# Mutational analysis of a minibinder against HypA

The site on the bacterial hydrogenase maturation factor HypA posed a mixed chemical problem. Exposed strand edges offered backbone hydrogen bonds, while nonpolar side chains lay among charged ones across helices, strands and loops. A binder had to cover the nonpolar surface without leaving buried polar groups unpaired.

Target sequence: MHELPVTESILTIALRYAEREHATSISDLYLVIGDLSSIVDESVQFYWDIISRDTIAEGATLHFERTPMQMVCFDCGKTYRPEPGTLSCPGCGSTIVQVAGGEDFRLEAITVEKDENTEKANEAAPSVDGVIEET

Starting binder, 84 residues: QKKKKYLPLNGKRLASFKMSPKQRFERFVEYLDKNGFLEKSKEEDVIKVIKNERKFMEKRAKEEGEKEEDEIVIEENAIVIEIN

A model of the two together, with the target as the first chain:
Amino acid sequence: MHELPVTESILTIALRYAEREHATSISDLYLVIGDLSSIVDESVQFYWDIISRDTIAEGATLHFERTPMQMVCFDCGKTYRPEPGTLSCPGCGSTIVQVAGGEDFRLEAITVEKDENTEKANEAAPSVDGVIEET
Amino acid sequence: QKKKKYLPLNGKRLASFKMSPKQRFERFVEYLDKNGFLEKSKEEDVIKVIKNERKFMEKRAKEEGEKEEDEIVIEENAIVIEIN
């Protein structure tokens, strides 16, 4: 159930930005998920398919970009991606290393669609003062 | 006629999820297990790395006030969701 509140927040933010742009639909959402994130992309997709119904985000494609787990060596400062078989620093062999990346989950961008006529109308309309009647 | 517009949402801050220090350590050990590090790596090095990460976790827990559960952190253009 942890993915439901996260997915609801993604939808809320995406709709807010689409509204500011006067978009008629959201076609794509770009999500970044680290290898160490506890969020499961299949669960996000499942909840997205349900909660996006009857919104301008319905039918949008979710793009999941995975980022690798990374470590930093405190003896030599090297940042690296460990591979199975070796966890120590490849530069100096130290085991004094710390996780330095791969723990985040974020919405990075969206793609929206706008009608050409809606865009023109929003840019051009002047305000009109009220009419004063005379007797 | 429709036009597509790409909107970068300052993505490093738009929505984020933060794990507690304890949860981060547990996820790291789980990641090592699932990806074959515990099986394929030199046992001595695995033990040392895990012990060092535990020390880092304990140090962060003290600095963050020893929180027992994840917290929701809301930033401009970012959302952090609590886990129970």

All structures and binding effects described here were model predictions, and experiments might show otherwise. Each mutant was made from, and compared with, the best design so far, termed the template. Residues labelled HypA or target belong to the target, and all others to the binder.

1. Predicted binding strength for the P8I mutant was higher than for the starting template. In strand 1, proline had only grazed target E108 and A109. Isoleucine packed against target Y17, E21, I110 and V112 and formed a backbone hydrogen bond with target I110, probably helped by the amide hydrogen that proline lacks. The pose shifted, and K4 replaced K3 as the backbone partner of target K114. P8I was carried forward.

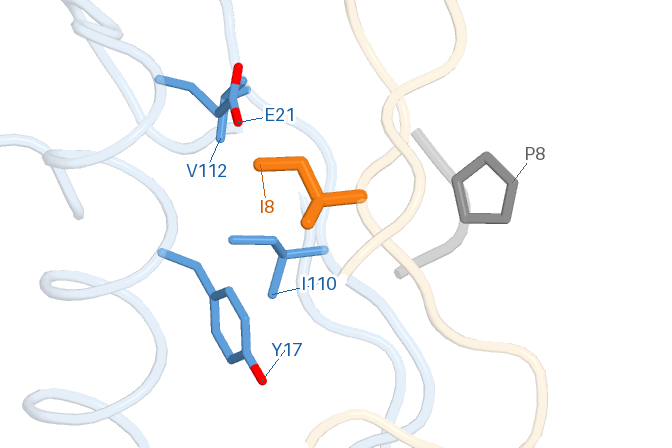
P8I near target Y17, E21, I110 and V112, with the old binder laid onto the new pose (old side chain gray, new orange, target residues blue). The close-ups each come from a single predicted structure, whose polar contacts are dashed; a bond that most other predictions lack is treated as absent in the text.

2. Carrying A15V/F37K, the binder was predicted to bind worse than the template. Valine in strand 2 kept alanine's contacts and added packing against target L107. The loop residue F37 had covered target P82, E83, P84 and L87, whereas lysine scarcely reached that loop. Loss of the aromatic cover was a likely cause, although the mutations were not separated.

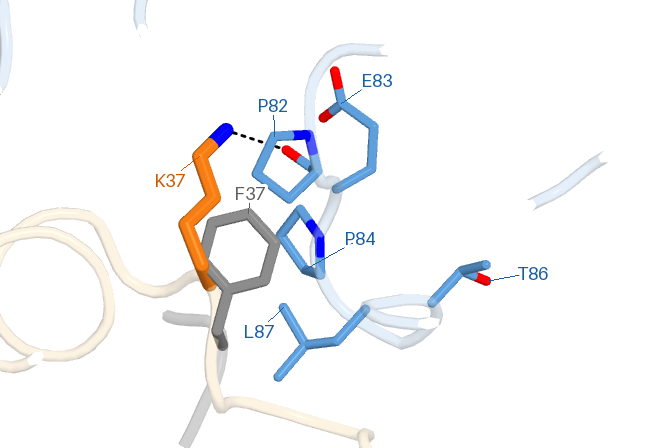
F37K beside target P82, E83, P84, T86 and L87.

3. With L9G/F56Y in place, the modelled binder plausibly bound as well as the template, which was retained. Position 9 in strand 1 only brushed target E108 and A109 as either residue, so there was little to lose. In helix 2, tyrosine rested on target Q98 as phenylalanine had.

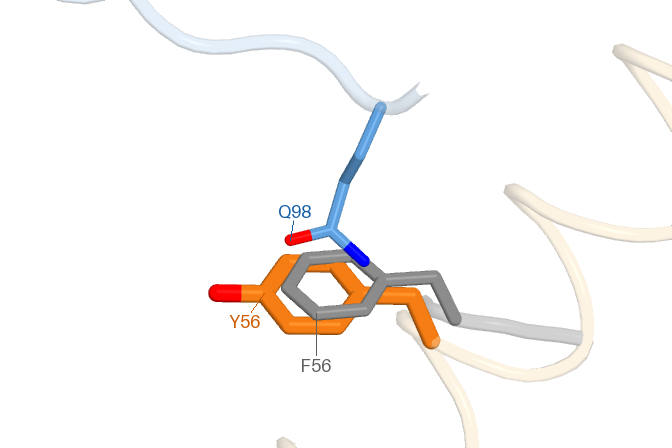
F56Y beside target Q98.

4. For A15G/Y31N/L32F, predicted binding was lower. Glycine kept the backbone bond to target L107 but lost contact with target I13. In helix 1, Y31 had lain against target D35, L36 and M69; asparagine bonded to the backbone of the first, still touched the second and lost the third. F32 reached target M69 as well as L87, but apparently could not offset the two smaller side chains.

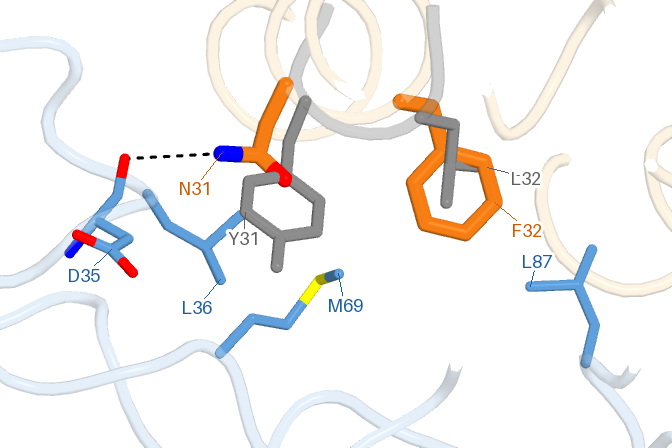
Y31N/L32F among target D35, L36, M69 and L87.

5. Computed binding strength for the R13F/R24Q mutant exceeded that of the template. Loop position 13 lay against target R106 before and after, but a like-charged neighbor became a ring capable of cation–π interaction. In helix 1, glutamine packed against target E103, which arginine had hardly touched in the template. Either change could have contributed, and both were carried forward.

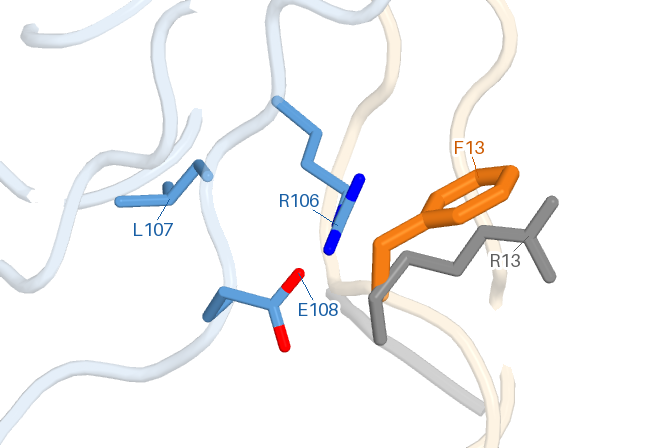
R13F beside target R106, L107 and E108.

6. Carrying K4Q/K5A, the binder was expected to bind less well than the template. In strand 1, position 4 lost its backbone bond to target K114, and position 5 its salt bridge to target D28. A5 displaced Y6 as the partner of target V112, while K3 paired with target K114. The strand thus seemed to have slipped back toward its starting register, which may have added to the cost.

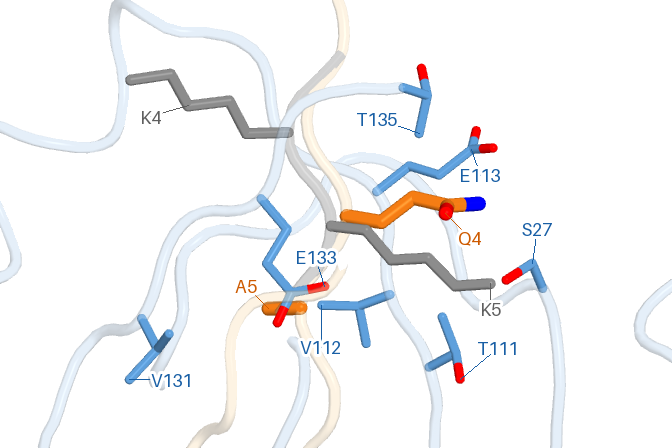
K4Q/K5A near target S27, T111, V112 and E113.

7. With L7P/M19L/F37Y in place, the modelled binder plausibly bound worse. Position 7 made little contact either way, but proline may have distorted strand 1. Loop residue M19 had packed against target E103, whereas leucine only skimmed target L36 and S38. Y37 kept phenylalanine's contacts, adding target M69 and a hydrogen bond to the backbone of target P82, without rescuing the combination.

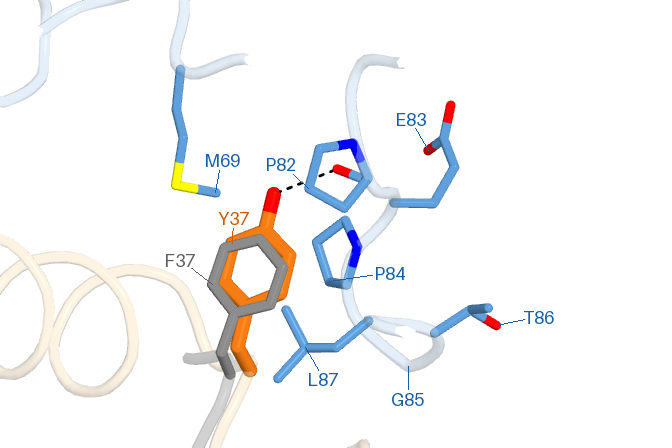
F37Y beside target M69 and the target loop from P82 to L87.

8. For K5L/F28I, predicted binding was far lower. Leucine gave up the salt bridge to target D28, paired with target V112 and packed against target K114, and strand 1 again slipped in register. In helix 1, F28 had spanned target M69, M71 and V99; isoleucine touched target L36 and V99 but neither methionine. Both losses could have mattered.

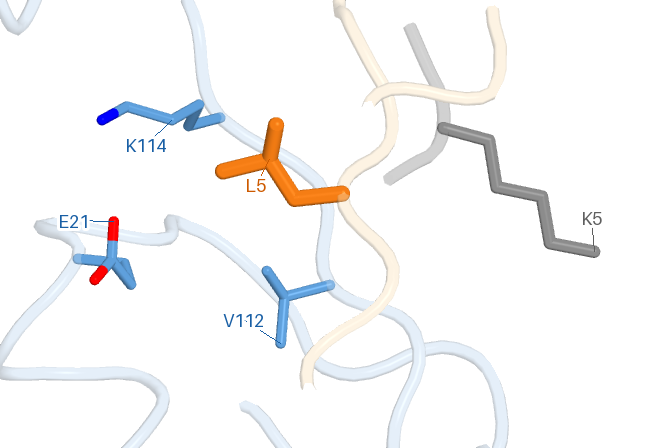
K5L near target E21, V112 and K114, with the old binder laid onto the new pose.

9. Predicted binding strength for the Q23R mutant was level with the template. This helix 1 position lay at the margin of the interface, where glutamine grazed target M1 and arginine grazed target M1 and H2. The added charge found no evident partner, and the template stayed unchanged.

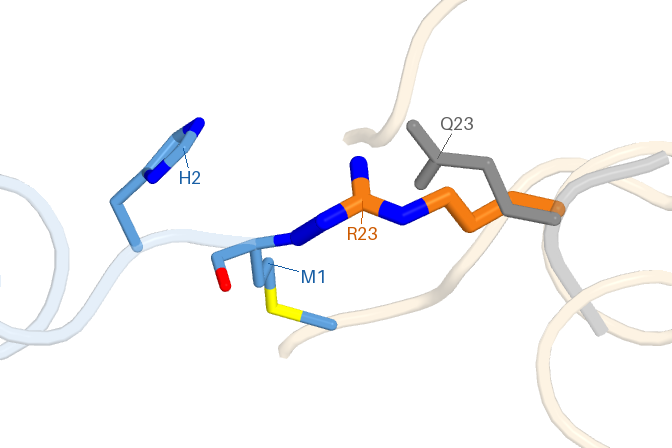
Q23R near target M1 and H2.

10. Carrying A15V/V49L, the binder was computed to bind like the template. V15 again added packing against target L107. In helix 2, V49 had contacted target L87, T95 and V97, of which leucine kept only the first. The effects may have been small or may have cancelled, and the mutant was not adopted.

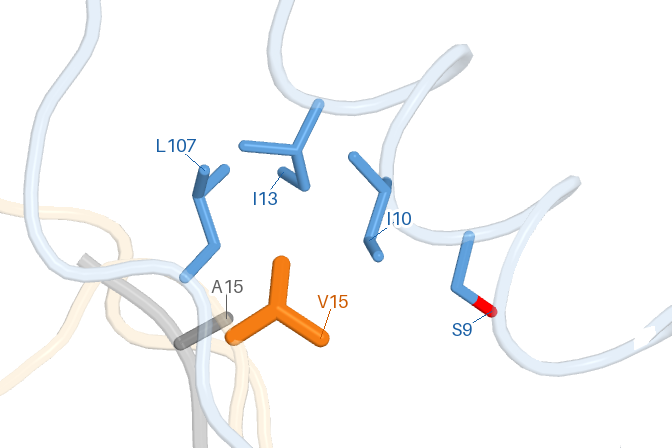
A15V among target S9, I10, I13 and L107.

11. With F13Y in place, the modelled binder plausibly bound the same. Tyrosine lay against target R106 just as phenylalanine had, suggesting that the ring made the contact and the hydroxyl added little. The template kept F13.

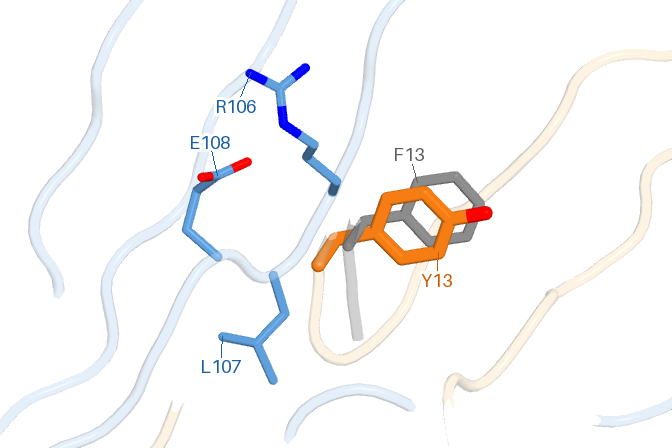
F13Y beside target R106, L107 and E108.

12. For A15V/F17Y/Q23R, predicted binding was higher. In strand 2, valine extended alanine's packing on target I13 to target S9, I10 and L107. Y17 retained target V6 and F105 but exchanged target M1, S9 and I10 for I39, and both positions kept their backbone bonds. R23 remained peripheral, while I72 gained contact with target P5 and V6. Since neither A15V nor Q23R had produced an improvement earlier, positions 15 and 17 may have fitted together, although F17Y was not tested alone. All three were carried forward.

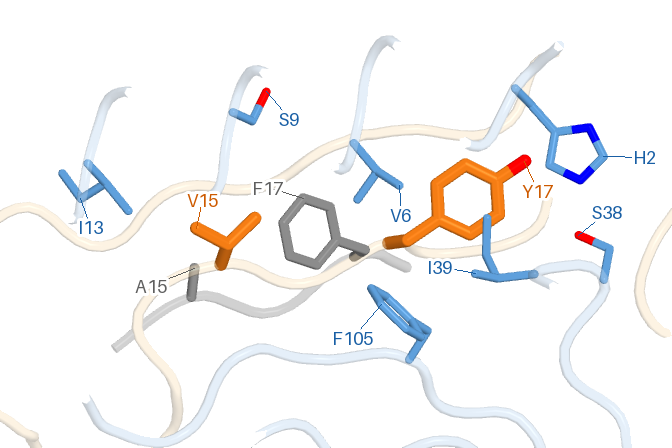
A15V/F17Y among target V6, S9, I13, I39 and F105.

13. Computed binding strength for the I8L/R27S/I72T mutant fell below that of the template. L8 kept the backbone bond to target I110 but traded target V112 for E21. In helix 1, R27 had hydrogen-bonded to the backbone of target D35, L36 and S37, whereas serine bonded only to target S38. In strand 3, T72 lost isoleucine's nonpolar contact with target P5 and V6. The decline could not be assigned to one mutation.

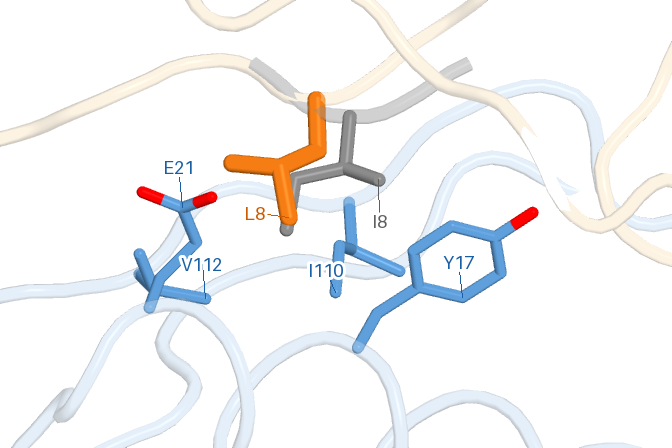
I8L among target Y17, E21, I110 and V112.

14. Carrying Y6N, the binder was predicted to bind worse than the template. Y6 had paired with the backbone of target V112, lain along target K114 and hydrogen-bonded to target E119. Asparagine merely brushed target T111. K2 and K4 also lost their backbone bonds, suggesting that tyrosine, the better strand former, had held this end of strand 1 in place.

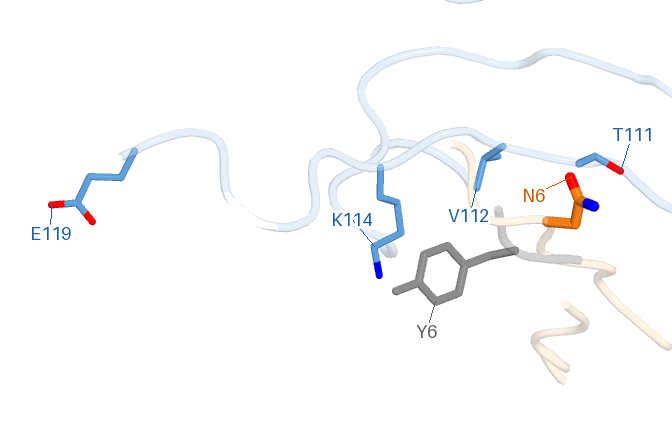
Y6N near target T111, V112, K114 and E119.

15. With F13L in place, the modelled binder plausibly bound far worse. Leucine still lay against target R106, so the contacts alone did not explain the drop. Because phenylalanine and tyrosine had been interchangeable, a reasonable inference was that the target's guanidinium group favored a flat aromatic face over an aliphatic chain.

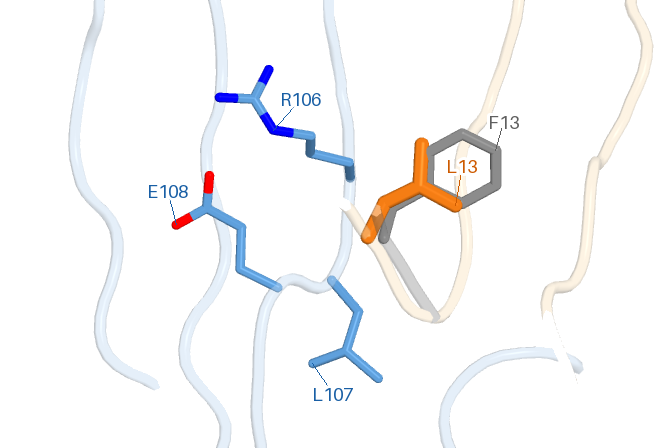
F13L beside target R106, L107 and E108.

16. For K2Q, predicted binding was steady, and the template was retained. This residue near the amino terminus bonded to target E116 through its backbone, which glutamine could do equally well. The hydrogen bond from Y6 to target E119 disappeared at no apparent cost.

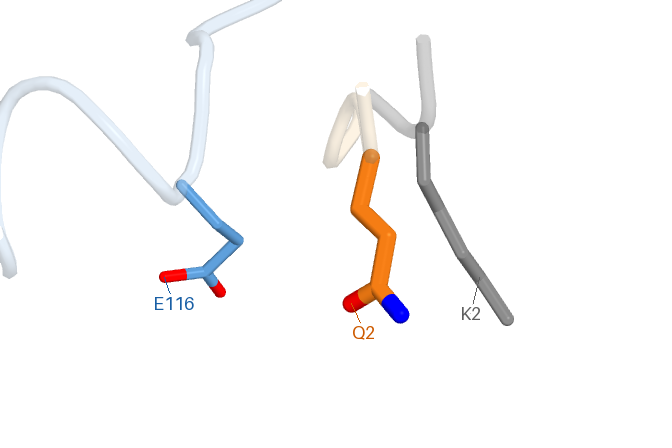
K2Q beside target E116.

17. Predicted binding strength for the L9M/S41A/D45E mutant matched the template. Methionine touched target A109 as leucine had. Loop position 41 exchanged its hydrogen bond to target G85 for a backbone bond to target P84. In helix 2, the longer E45 left target T95 and hydrogen-bonded to target T86, L87 and S88. These new bonds perhaps only replaced bonds to water, and the mutant was not adopted.

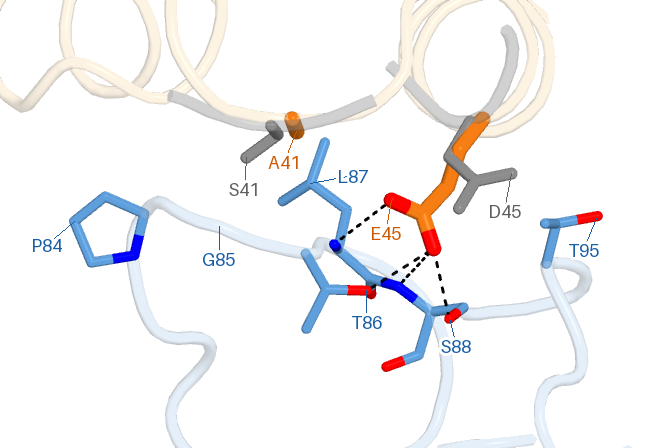
S41A/D45E near target P84 to S88 and target T95.

18. Carrying K4A/R27F, the binder was expected to bind like the template, which was retained. A4 lost the salt bridge to target E119 but preserved the backbone bond to target K114. F27 lost arginine's hydrogen bonds yet still packed against target L36 and S38. Strand pairing and side-chain bulk, respectively, seemed to suffice.

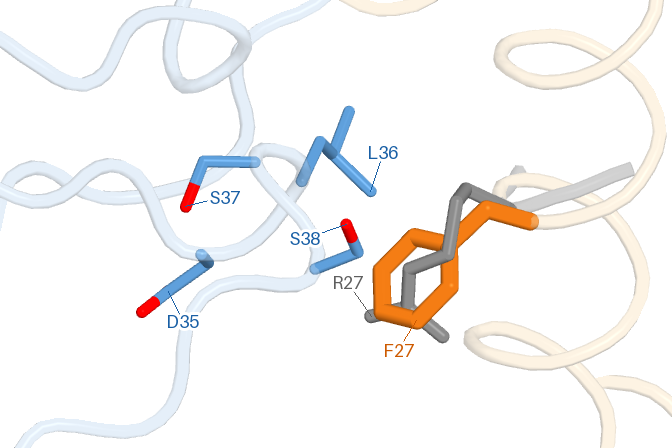
R27F beside target D35, L36, S37 and S38.

The best design overall was mutant 12, which carried P8I/R13F/A15V/F17Y/Q23R/R24Q and was predicted to bind far better than the starting binder.

Final sequence: QKKKKYLILNGKFLVSYKMSPKRQFERFVEYLDKNGFLEKSKEEDVIKVIKNERKFMEKRAKEEGEKEEDEIVIEENAIVIEIN

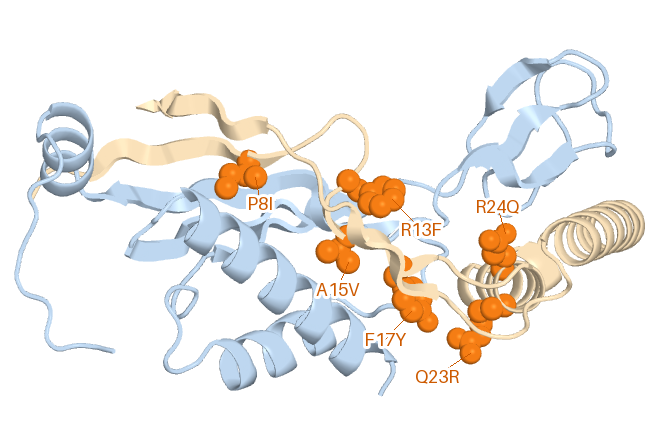
The whole final complex, with the target pale blue, the binder pale orange and side chains that differ from the start shown as orange spheres.

The predictions favored a binder that paired its strands with the HypA backbone and covered the adjacent nonpolar surface. Strand 1 was best served by isoleucine at position 8, against target Y17, I110 and V112, and by tyrosine at position 6. Lysine at position 5, opposite target D28, also appeared useful, though it was changed only in combination. Position 13 called for an aromatic ring against target R106. Valine at 15 and tyrosine at 17, introduced together with R23, suited the surface formed by the target's first helix and target F105 and L107.

Combined mutations gave less direct support for aromatic residues at positions 28, 31 and 37, over the target loops bearing L36, M69 and P84, and for a large side chain at 27. Positions 2, 9 and 56 tolerated the substitutions tried, and extra hydrogen bonds around target T86 brought no predicted gain. The models argued against proline in strand 1, mutations that shifted that strand back to its starting register, and replacement of interface rings with smaller or nonaromatic side chains.